The binder covered a helical surface of 30S ribosomal protein S15 from Ostreococcus, where small and hydrophobic residues lay among charged side chains. It was an antibody Fv, made of a heavy and a light variable domain. Nothing was measured in a laboratory: all structures and effects on binding were computed predictions.

Target sequence: MAEFQKSASDTGSSGVQIALLTKRIEGLTAHLIKNKKDYATQRGLKKLLGQRSRLQNYLKKRDFNEYSKVMSGLGLRMK

Starting binder: VH: QVQLQESGPGLVKPSETLSLTCTVSGFSIRTDLWHWVRQAPGKGLEWLGVILASGFTYYNTPFTSRLTISVDTSKNQFSLKLSSVTAADTAVYYCAREDDYYFDHWGQGTLVTVSS VL: EIVLTQSPDFQSVTPKEKVTITCRASQSVGSLLHWYQQKPDQSPKLLIKHASQSVSGIPSRFSGSGSGTDFTLTINSLEAEDAATYYCQQSNFVPFTFGQGTKLEIK

In silico complex, binder last:
């Protein structure tokens, strides 16, 4: 499955995917602080941020309670 | 250094609830994703579900009606309850920390036998 | 869910030889494929992460390759202590899934 926007069961899996992406994004961000000229990693980070944003928007629309729990558990600001 | 330790009864009667606790030391439970995985004797690994410190959970499809994972951040622990157990639930149960998409730390595992 | 099929299921091997184990995913998992070693009566231990990345404390004889649907774990000079069952695991899709395992025995 290339897309992750499907059903009510997909809202649960979307929460896990947001969590996974967030941990990866944190790692890449820490790497870039020490390696500011690693442009390939910068491009990868932008892709992951976009993926996470789309999942966040999807989850927020479909199940705000799950969205809130996921954002709270990851220390992310809700918008 | 992160250590995980499963604890709970090793013998559970059919139709009752299997209950296990994973105690996390050397690291705060608030910073990662925490998983349960099991392995029936002589069989492969089976992913059961995940919990975040906020209480967000996701359970593998066969277990959605019987499985509850919970967290107690004040004790740095997370727990598993599996209701209505049968002999098919006999397995070694592992807790695991996931960081960056893989399981980097596992508990030692605890065998739970479901028997009359 | 994503099925991971390992090959072979079982192999009896001679020390010092090169061993390869394959894992094929039913759909692309990108590089989100990891390898674990499990010795009898022990918990799994991470060997290779993200298809090919080394893990601190793991002997250099272990290496991984592949992306998408086809992945390989290689043990370049097998040692007696490598007798174990090996599992691949994907984390691109939820639920996470494991391969059925490959058991290696030493002659």
């Amino acid at each position: 499955m290339a897309e992750f926007q499907k059903s009510a069961s997909d809202t649960g899996s979307s929460g896990v995917q947001i969590a996974l992406l967030t941990k990866r994004i944190e790692g890449l961000t820490a790497h870039l602080i020490k390696n500011k000229k690693d442009y390939a990693t910068q491009r990868g980070l932008k892709k992951l941020l976009g993926q996470r944003s789309r999942l966040q928007n999807y989850l927020k629309k479909r199940d705000f309670n799950e969205y809130s729990k996921v954002m709270s558990g990851l220390g992310l600001r809700m918008k | 250094q992160v250590q995980l330790q499963e604890s709970g009864p090793g013998l559970v009667k059919p139709s009752e609830t299997l209950s296990l606790t994973c105690t996390v030391s050397g690291f705060s439970i608030r910073t990662d994703l925490w998983h349960w995985v099991r392995q029936a004797p002589g069989k492969g690994l089976e992913w059961l579900g995940v919990i975040l410190a906020s209480g967000f959970t996701y359970y593998n499809t066969p277990f959605t009606s019987r499985l509850t994972i919970s967290v107690d951040t004040s004790k740095n622990q997370f727990s598993l309850k599996l209701s209505s157990v049968t002999a098919a639930d006999t397995a070694v149960y592992y807790c695991a920390r996931e960081d960056d998409y893989y399981f980097d730390h596992w508990g030692q595992g605890t065998l739970v036998t479901v028997s009359s | 869910e994503i099925v991971l099929t390992q090959s072979p299921d079982f192999q009896s091997v001679t020390p010092k030889e090169k061993v390869t184990i394959t894992c094929r995913a039913s759909q692309s998992v990108g590089s989100l494929l990891h390898w674990y070693q499990q010795k009898p009566d022990q918990s799994p231990k991470l060997l290779i992460k993200h298809a090919s990345q080394s893990v601190s404390g793991i002997p250099s004889r272990f290496s991984g390759s592949g992306s998408g649907t086809d992945f390989t774990l290689t043990i370049n000079s097998l040692e007696a202590e490598d007798a174990a069952t090996y599992y691949c695991q994907q984390s691109n899709f939820v639920p996470f899934t494991f391969g059925q395992g490959t058991k290696l025995e030493i002659k």

Binder residues carry H: for the heavy chain or L: for the light chain, and target residues have no prefix. Numbering runs sequentially along each chain, without an antibody numbering scheme. Each design was made from, and compared with, the template, meaning the best design up to that point. The starting binder was the first template.

## Design 1: L:V94Q

L:V94Q, in the binding loop CDR-L3, caused a large predicted loss. The valine had rested against S13 and V16 of the target, whereas the glutamine variant could not be placed with confidence. A longer, polar side chain probably suited this spot poorly, since the hydrocarbon of V16 offered its amide no hydrogen-bond partner.

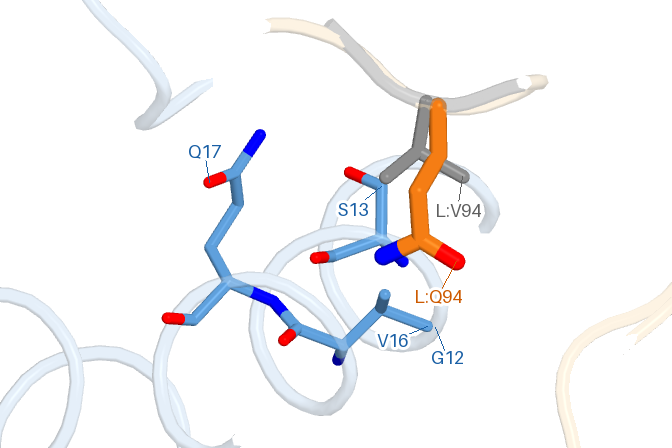
L:V94Q laid onto the template's pose near S13, V16 and Q17, with the old side chain gray, the new one orange and target residues blue. Only one of the repeated predictions is pictured each time, with dashes for its possible hydrogen bonds; the discussion ignores those that don't recur across predictions.

## Design 2: H:Y101F

In CDR-H3, H:Y101F gave a predicted loss. Tyrosine had packed against L20 and R24. Phenylalanine kept the ring and lacked only the hydroxyl, yet no reliable bound arrangement emerged. This suggested that the hydroxyl mattered, although no specific partner for it was identified.

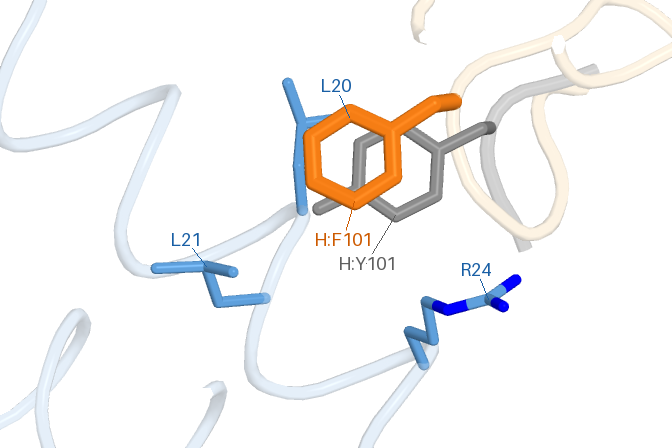
H:Y101F beside target residues L20, L21 and R24.

## Design 3: H:Y58T

A large predicted loss followed H:Y58T in CDR-H2. The tyrosine had lain across G12, S13 and V16, and with threonine the binder's position became uncertain. Small residues such as glycine and serine leave a shallow surface on a helix that a flat ring can cover. Threonine was probably too short to do the same.

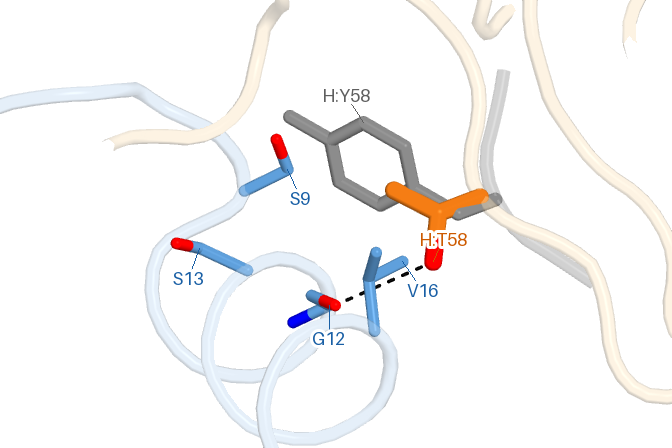
H:Y58T with S9, G12, S13 and V16 of the target.

## Design 4: H:Y101W

H:Y101W enlarged the aromatic side chain in CDR-H3 and produced a predicted loss. The modelled complex was too uncertain to show whether tryptophan took over the tyrosine's contacts with L20 and R24. Together with the phenylalanine result, this implied that an aromatic ring alone was insufficient, and that tyrosine's shape and polar tip might both count.

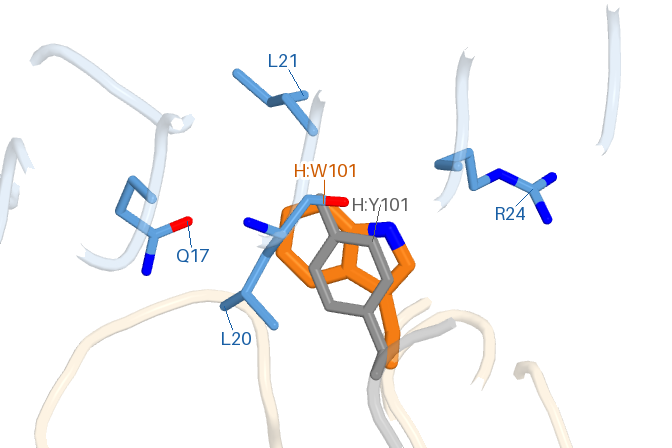
H:Y101W among target residues Q17, L20, L21 and R24.

## Design 5: H:S54E

With H:S54E, in CDR-H2, the predicted loss was large. Serine had formed a hydrogen bond to the backbone of K69, and the variant had no dependable placement. Glutamate near a lysine might look attractive, but the existing bond involved the main chain. The longer, charged residue probably could not reproduce the close approach of a small hydroxyl.

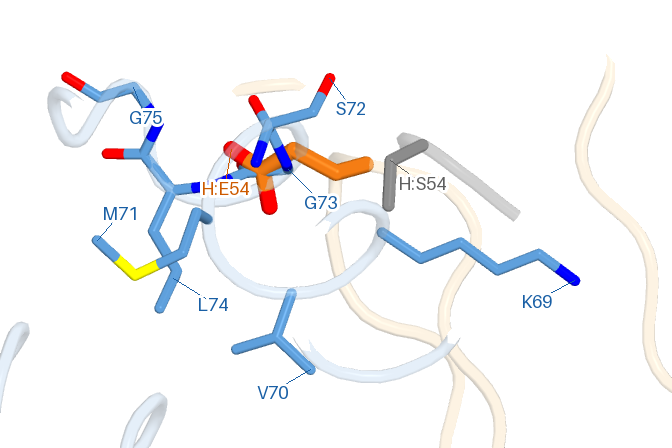
H:S54E overlaid on the template's pose, alongside the target stretch from K69 to G75.

## Design 6: H:F56M

The CDR-H2 edit H:F56M led to a predicted loss. Phenylalanine had bridged two stretches of the target, touching G15 and V16 in one and E66, K69 and V70 in the other. Methionine's contacts could not be assigned reliably. Although also hydrophobic, its flexible chain may have been a poor substitute for a broad, rigid ring.

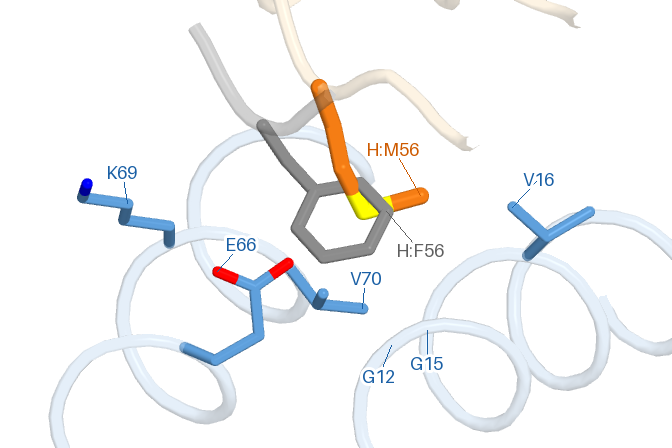
H:F56M with nearby target residues, including V16, E66, K69 and V70.

## Design 7: H:T31G

H:T31G, in CDR-H1, brought a predicted gain and was carried forward in the new template. Threonine and glycine both made a hydrogen bond to K23 through their own backbone, so that bond needed no side chain. The unchanged contact did not explain the gain. Glycine may have let the loop adopt a more comfortable conformation.

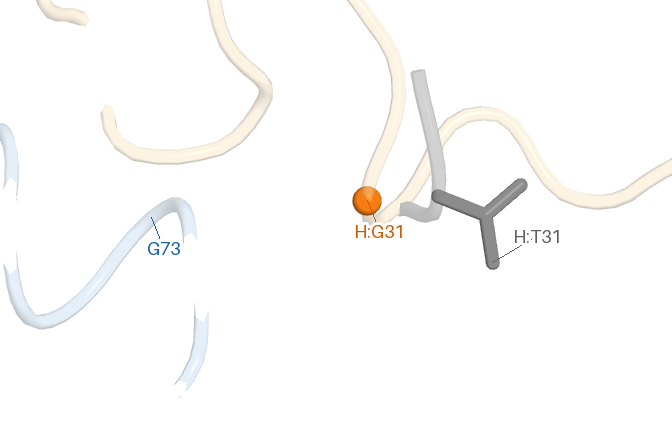
H:T31G next to G73 of the target.

## Design 8: H:Y101R

Placing arginine in CDR-H3 through H:Y101R resulted in a predicted loss. The new side chain still leaned on L20 but gave up the tyrosine's contact with R24, perhaps because the two positive charges repelled each other. With phenylalanine and tryptophan also behind it, tyrosine seemed the best match tried for this pair of target residues.

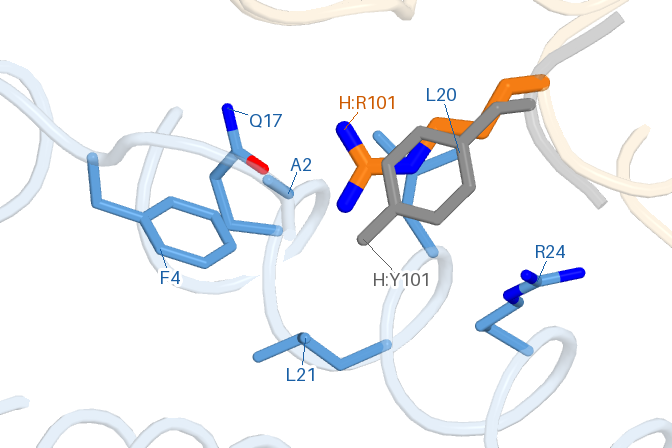
H:Y101R and its target surroundings, including Q17, L20, L21 and R24.

## Design 9: H:D32N

H:D32N removed a negative charge from CDR-H1 and yielded a predicted gain, joining H:T31G in the template. Aspartate had formed a salt bridge with K23, while asparagine only grazed that lysine, so the contacts alone did not account for the result. One possibility was that the salt bridge had not repaid the cost of drawing a charged group away from water.

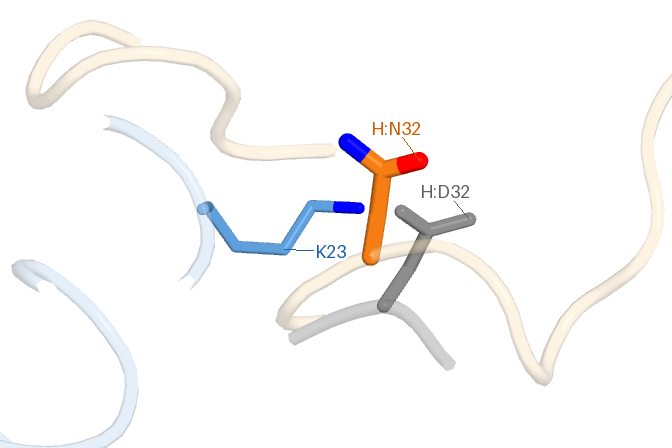
H:D32N beside the target's K23.

## Design 10: H:T57S

H:T57S left predicted binding essentially unchanged and was not kept. Neither threonine nor serine made a lasting contact with the target. Although this CDR-H2 position lay between the contacting rings of H:F56 and H:Y58, its methyl group apparently contributed little.

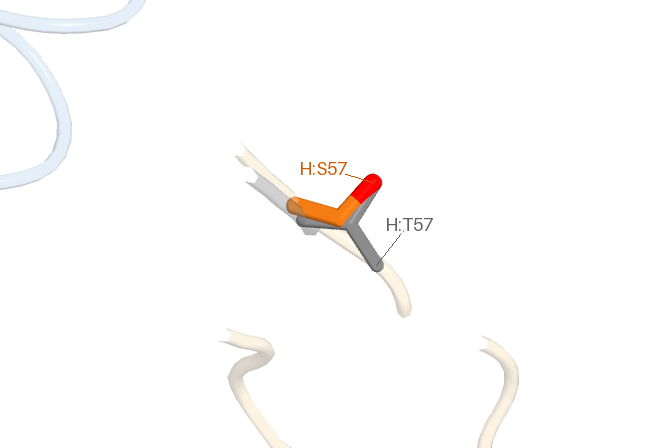
H:T57S, with no target residue close enough to be drawn.

## Design 11: H:D100W

A large predicted loss came with H:D100W in CDR-H3. Aspartate had made a salt bridge with R24, and the tryptophan variant yielded no trustworthy pose. The edit removed a charge and added considerable bulk at once, so either could have been responsible. Unlike the swap at H:32, it did not test charge with a side chain of similar size.

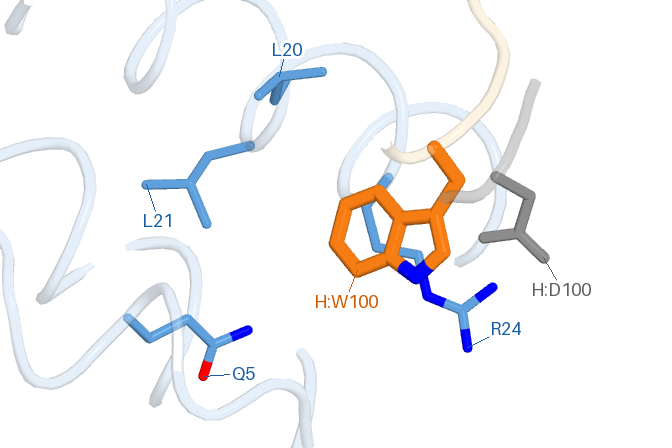
H:D100W near target residues Q5, L20, L21 and R24.

## Design 12: H:N32R

H:N32R registered as a predicted loss, and asparagine stayed in the template. Both side chains made only marginal contact with K23, which left the difference unexplained by contacts. A positive charge near that lysine may have been unfavorable. Of the residues tried here, the neutral amide ranked above both the acid and the base.

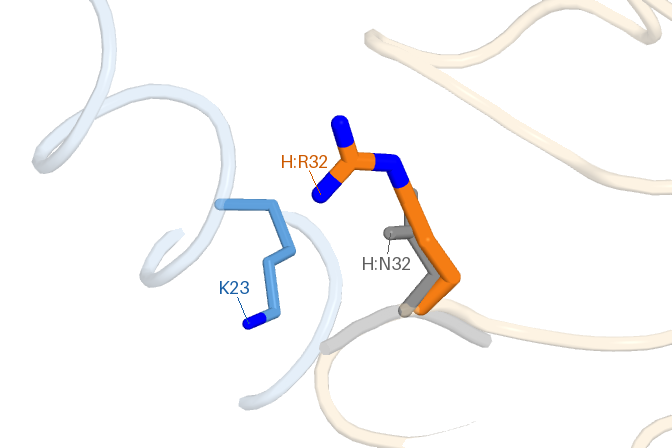
H:N32R shown with K23 of the target.

## Design 13: H:L33F

For H:L33F, in CDR-H1, the outcome was a large predicted loss. Leucine had nestled against A19 and L20 in the template, but with phenylalanine the complex could not be modelled confidently. Since both residues are hydrophobic, shape was the likelier cause: the wider, stiffer ring may not have fitted against the helix.

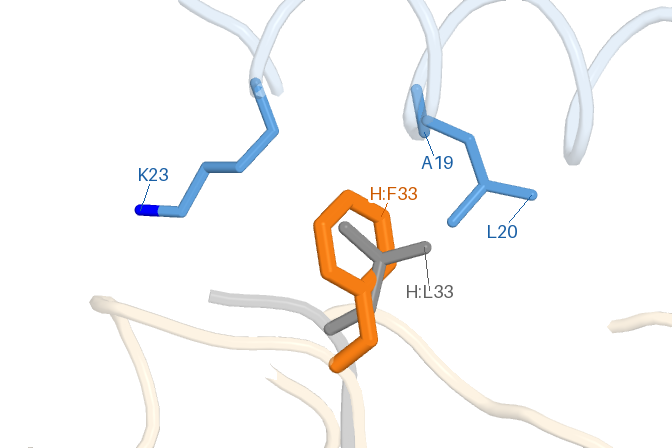
H:L33F with target residues A19, L20 and K23.

## Design 14: H:L52Y

H:L52Y, in CDR-H2, incurred a predicted loss. Leucine had touched both A19 and L74, whereas tyrosine retained only L74. The hydrogen bond from H:S54 to the backbone of K69 also disappeared. The larger side chain probably shifted how the loop sat, so that one edit cost a contact at a neighboring position as well.

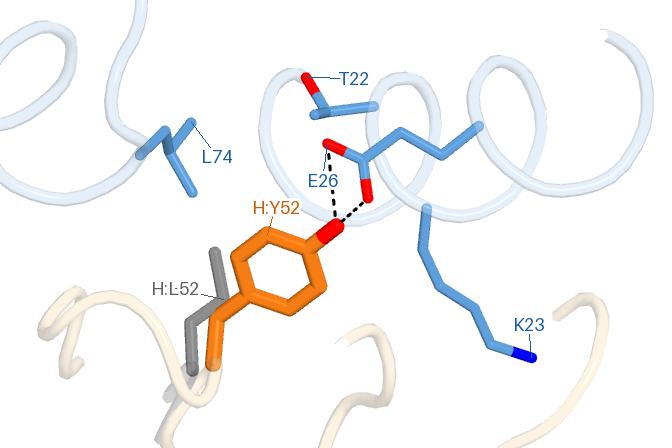
H:L52Y near T22, K23, E26 and L74 of the target, with the template laid onto the new pose.

## Design 15: L:F93N

A predicted gain accompanied L:F93N in CDR-L3, and the edit entered the template. Asparagine, like phenylalanine before it, merely brushed Q17. The new contact appeared on the other chain, where H:S54 now packed against S72. Replacing a bulky ring that had little to do with the target may have let the binder settle differently, although that link was an inference.

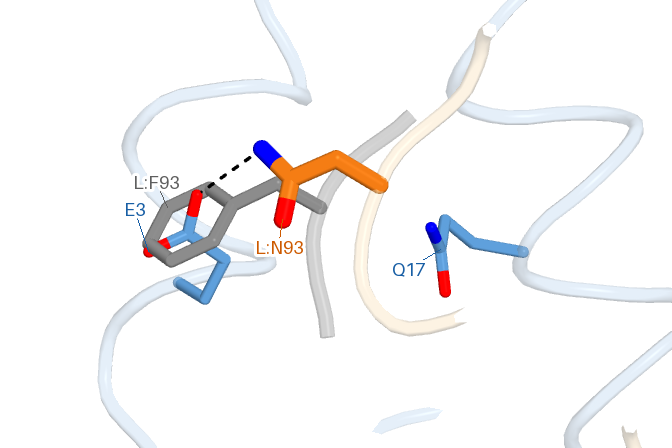
L:F93N with the target's E3 and Q17.

## Design 16: H:T57S

Repeated on the updated template, H:T57S again gave neither a predicted gain nor a loss. As before, neither side chain engaged the target consistently, and the intervening light-chain edit had not made the swap matter. Threonine was retained.

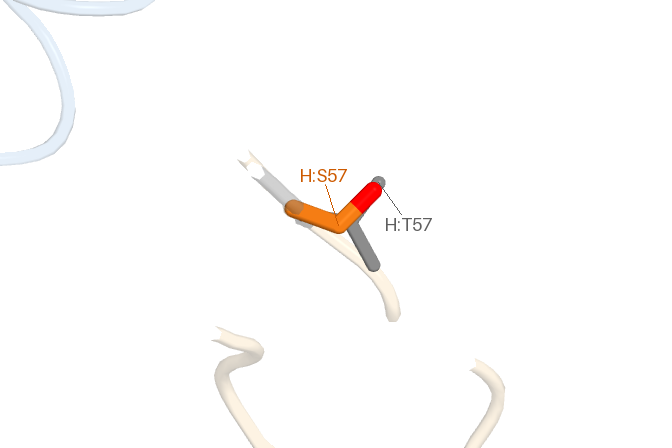
H:T57S on the updated template, with no target residue within drawing range.

## Design 17: H:F56D

H:F56D replaced a CDR-H2 ring with a short acid, at a large predicted loss. Phenylalanine had covered G15, V16, E66, K69 and V70, and no convincing pose was found with aspartate. Like methionine, it lacked the ring, but it would also have brought a negative charge near two valines and E66. That plausibly explained the heavier penalty.

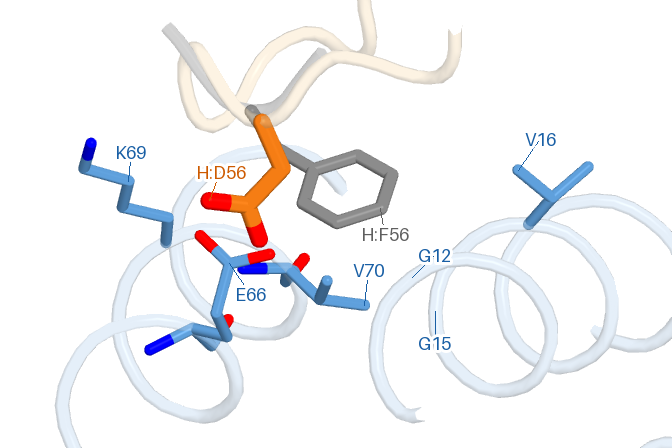
H:F56D superimposed on the template's pose, near target residues including V16, E66, K69 and V70.

## Design 18: H:E98I

The CDR-H3 edit H:E98I produced a predicted gain and was kept. Glutamate and isoleucine each made only glancing contact with L20, while elsewhere H:L52 gained packing against G73. A nonpolar residue may have been easier to accommodate near L20 than a charged one, or it may have adjusted how the loops were supported. The contacts did not distinguish these explanations.

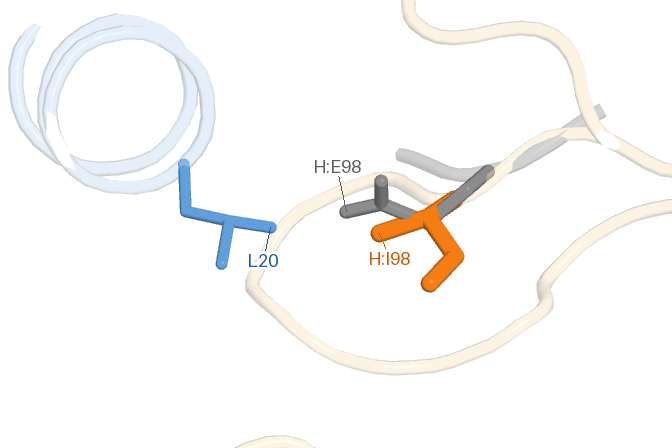
H:E98I beside L20 of the target.

## The best design and what the target favored

Design 18 ranked highest overall. It carried H:T31G + H:D32N + H:E98I + L:F93N, which together gave a large predicted gain over the starting binder.

Final binder: VH: QVQLQESGPGLVKPSETLSLTCTVSGFSIRGNLWHWVRQAPGKGLEWLGVILASGFTYYNTPFTSRLTISVDTSKNQFSLKLSSVTAADTAVYYCARIDDYYFDHWGQGTLVTVSS VL: EIVLTQSPDFQSVTPKEKVTITCRASQSVGSLLHWYQQKPDQSPKLLIKHASQSVSGIPSRFSGSGSGTDFTLTINSLEAEDAATYYCQQSNNVPFTFGQGTKLEIK

Its interface was modelled with confidence. H:G31 kept its backbone hydrogen bond to K23 and made another to the backbone of G73. H:N32, which had only grazed K23 when introduced, formed a hydrogen bond with it in this complex. H:S54 bonded to the backbones of both K69 and G73.

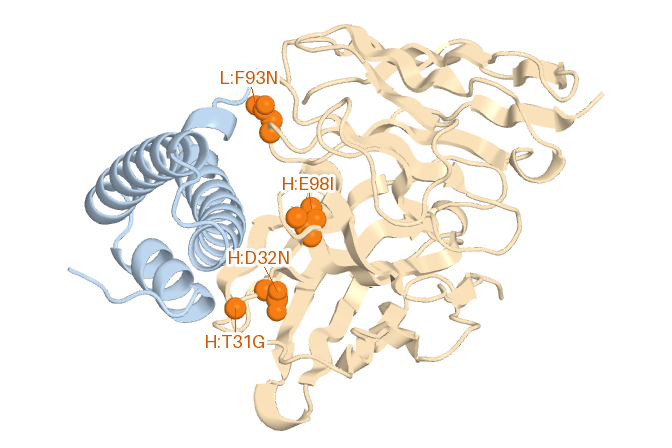
The whole final complex, with the target pale blue, the binder pale orange and side chains that differ from the start as orange spheres.

The predictions favored a closely fitted hydrophobic layer over the target's helices. Aromatic rings carried much of it: H:F56 between V16 and V70, H:Y58 over G12, S13 and V16, and H:Y101 against L20 and R24. Compact aliphatic residues supplied further packing, with H:L33 on A19 and L20, H:L52 between A19 and L74, and L:V94 on S13 and V16. Among the polar contacts, a small hydroxyl was preferred at H:54 and an acid facing R24 at H:100. L:N92 and L:F96 also contacted Q17 and L20, respectively, but were never varied.

The predicted gains came from positions around these contacts, and favored glycine at H:31, neutral amides at H:32 and L:93, and a nonpolar side chain at H:98. The same calculations argued against swapping the fitted leucines for rings, replacing the packing rings at H:56, H:58 and H:101, or putting polar or charged residues in place of those covering V16. They also disfavored a long acid at H:54, a bulky ring at H:100, and positive charges facing K23 or R24.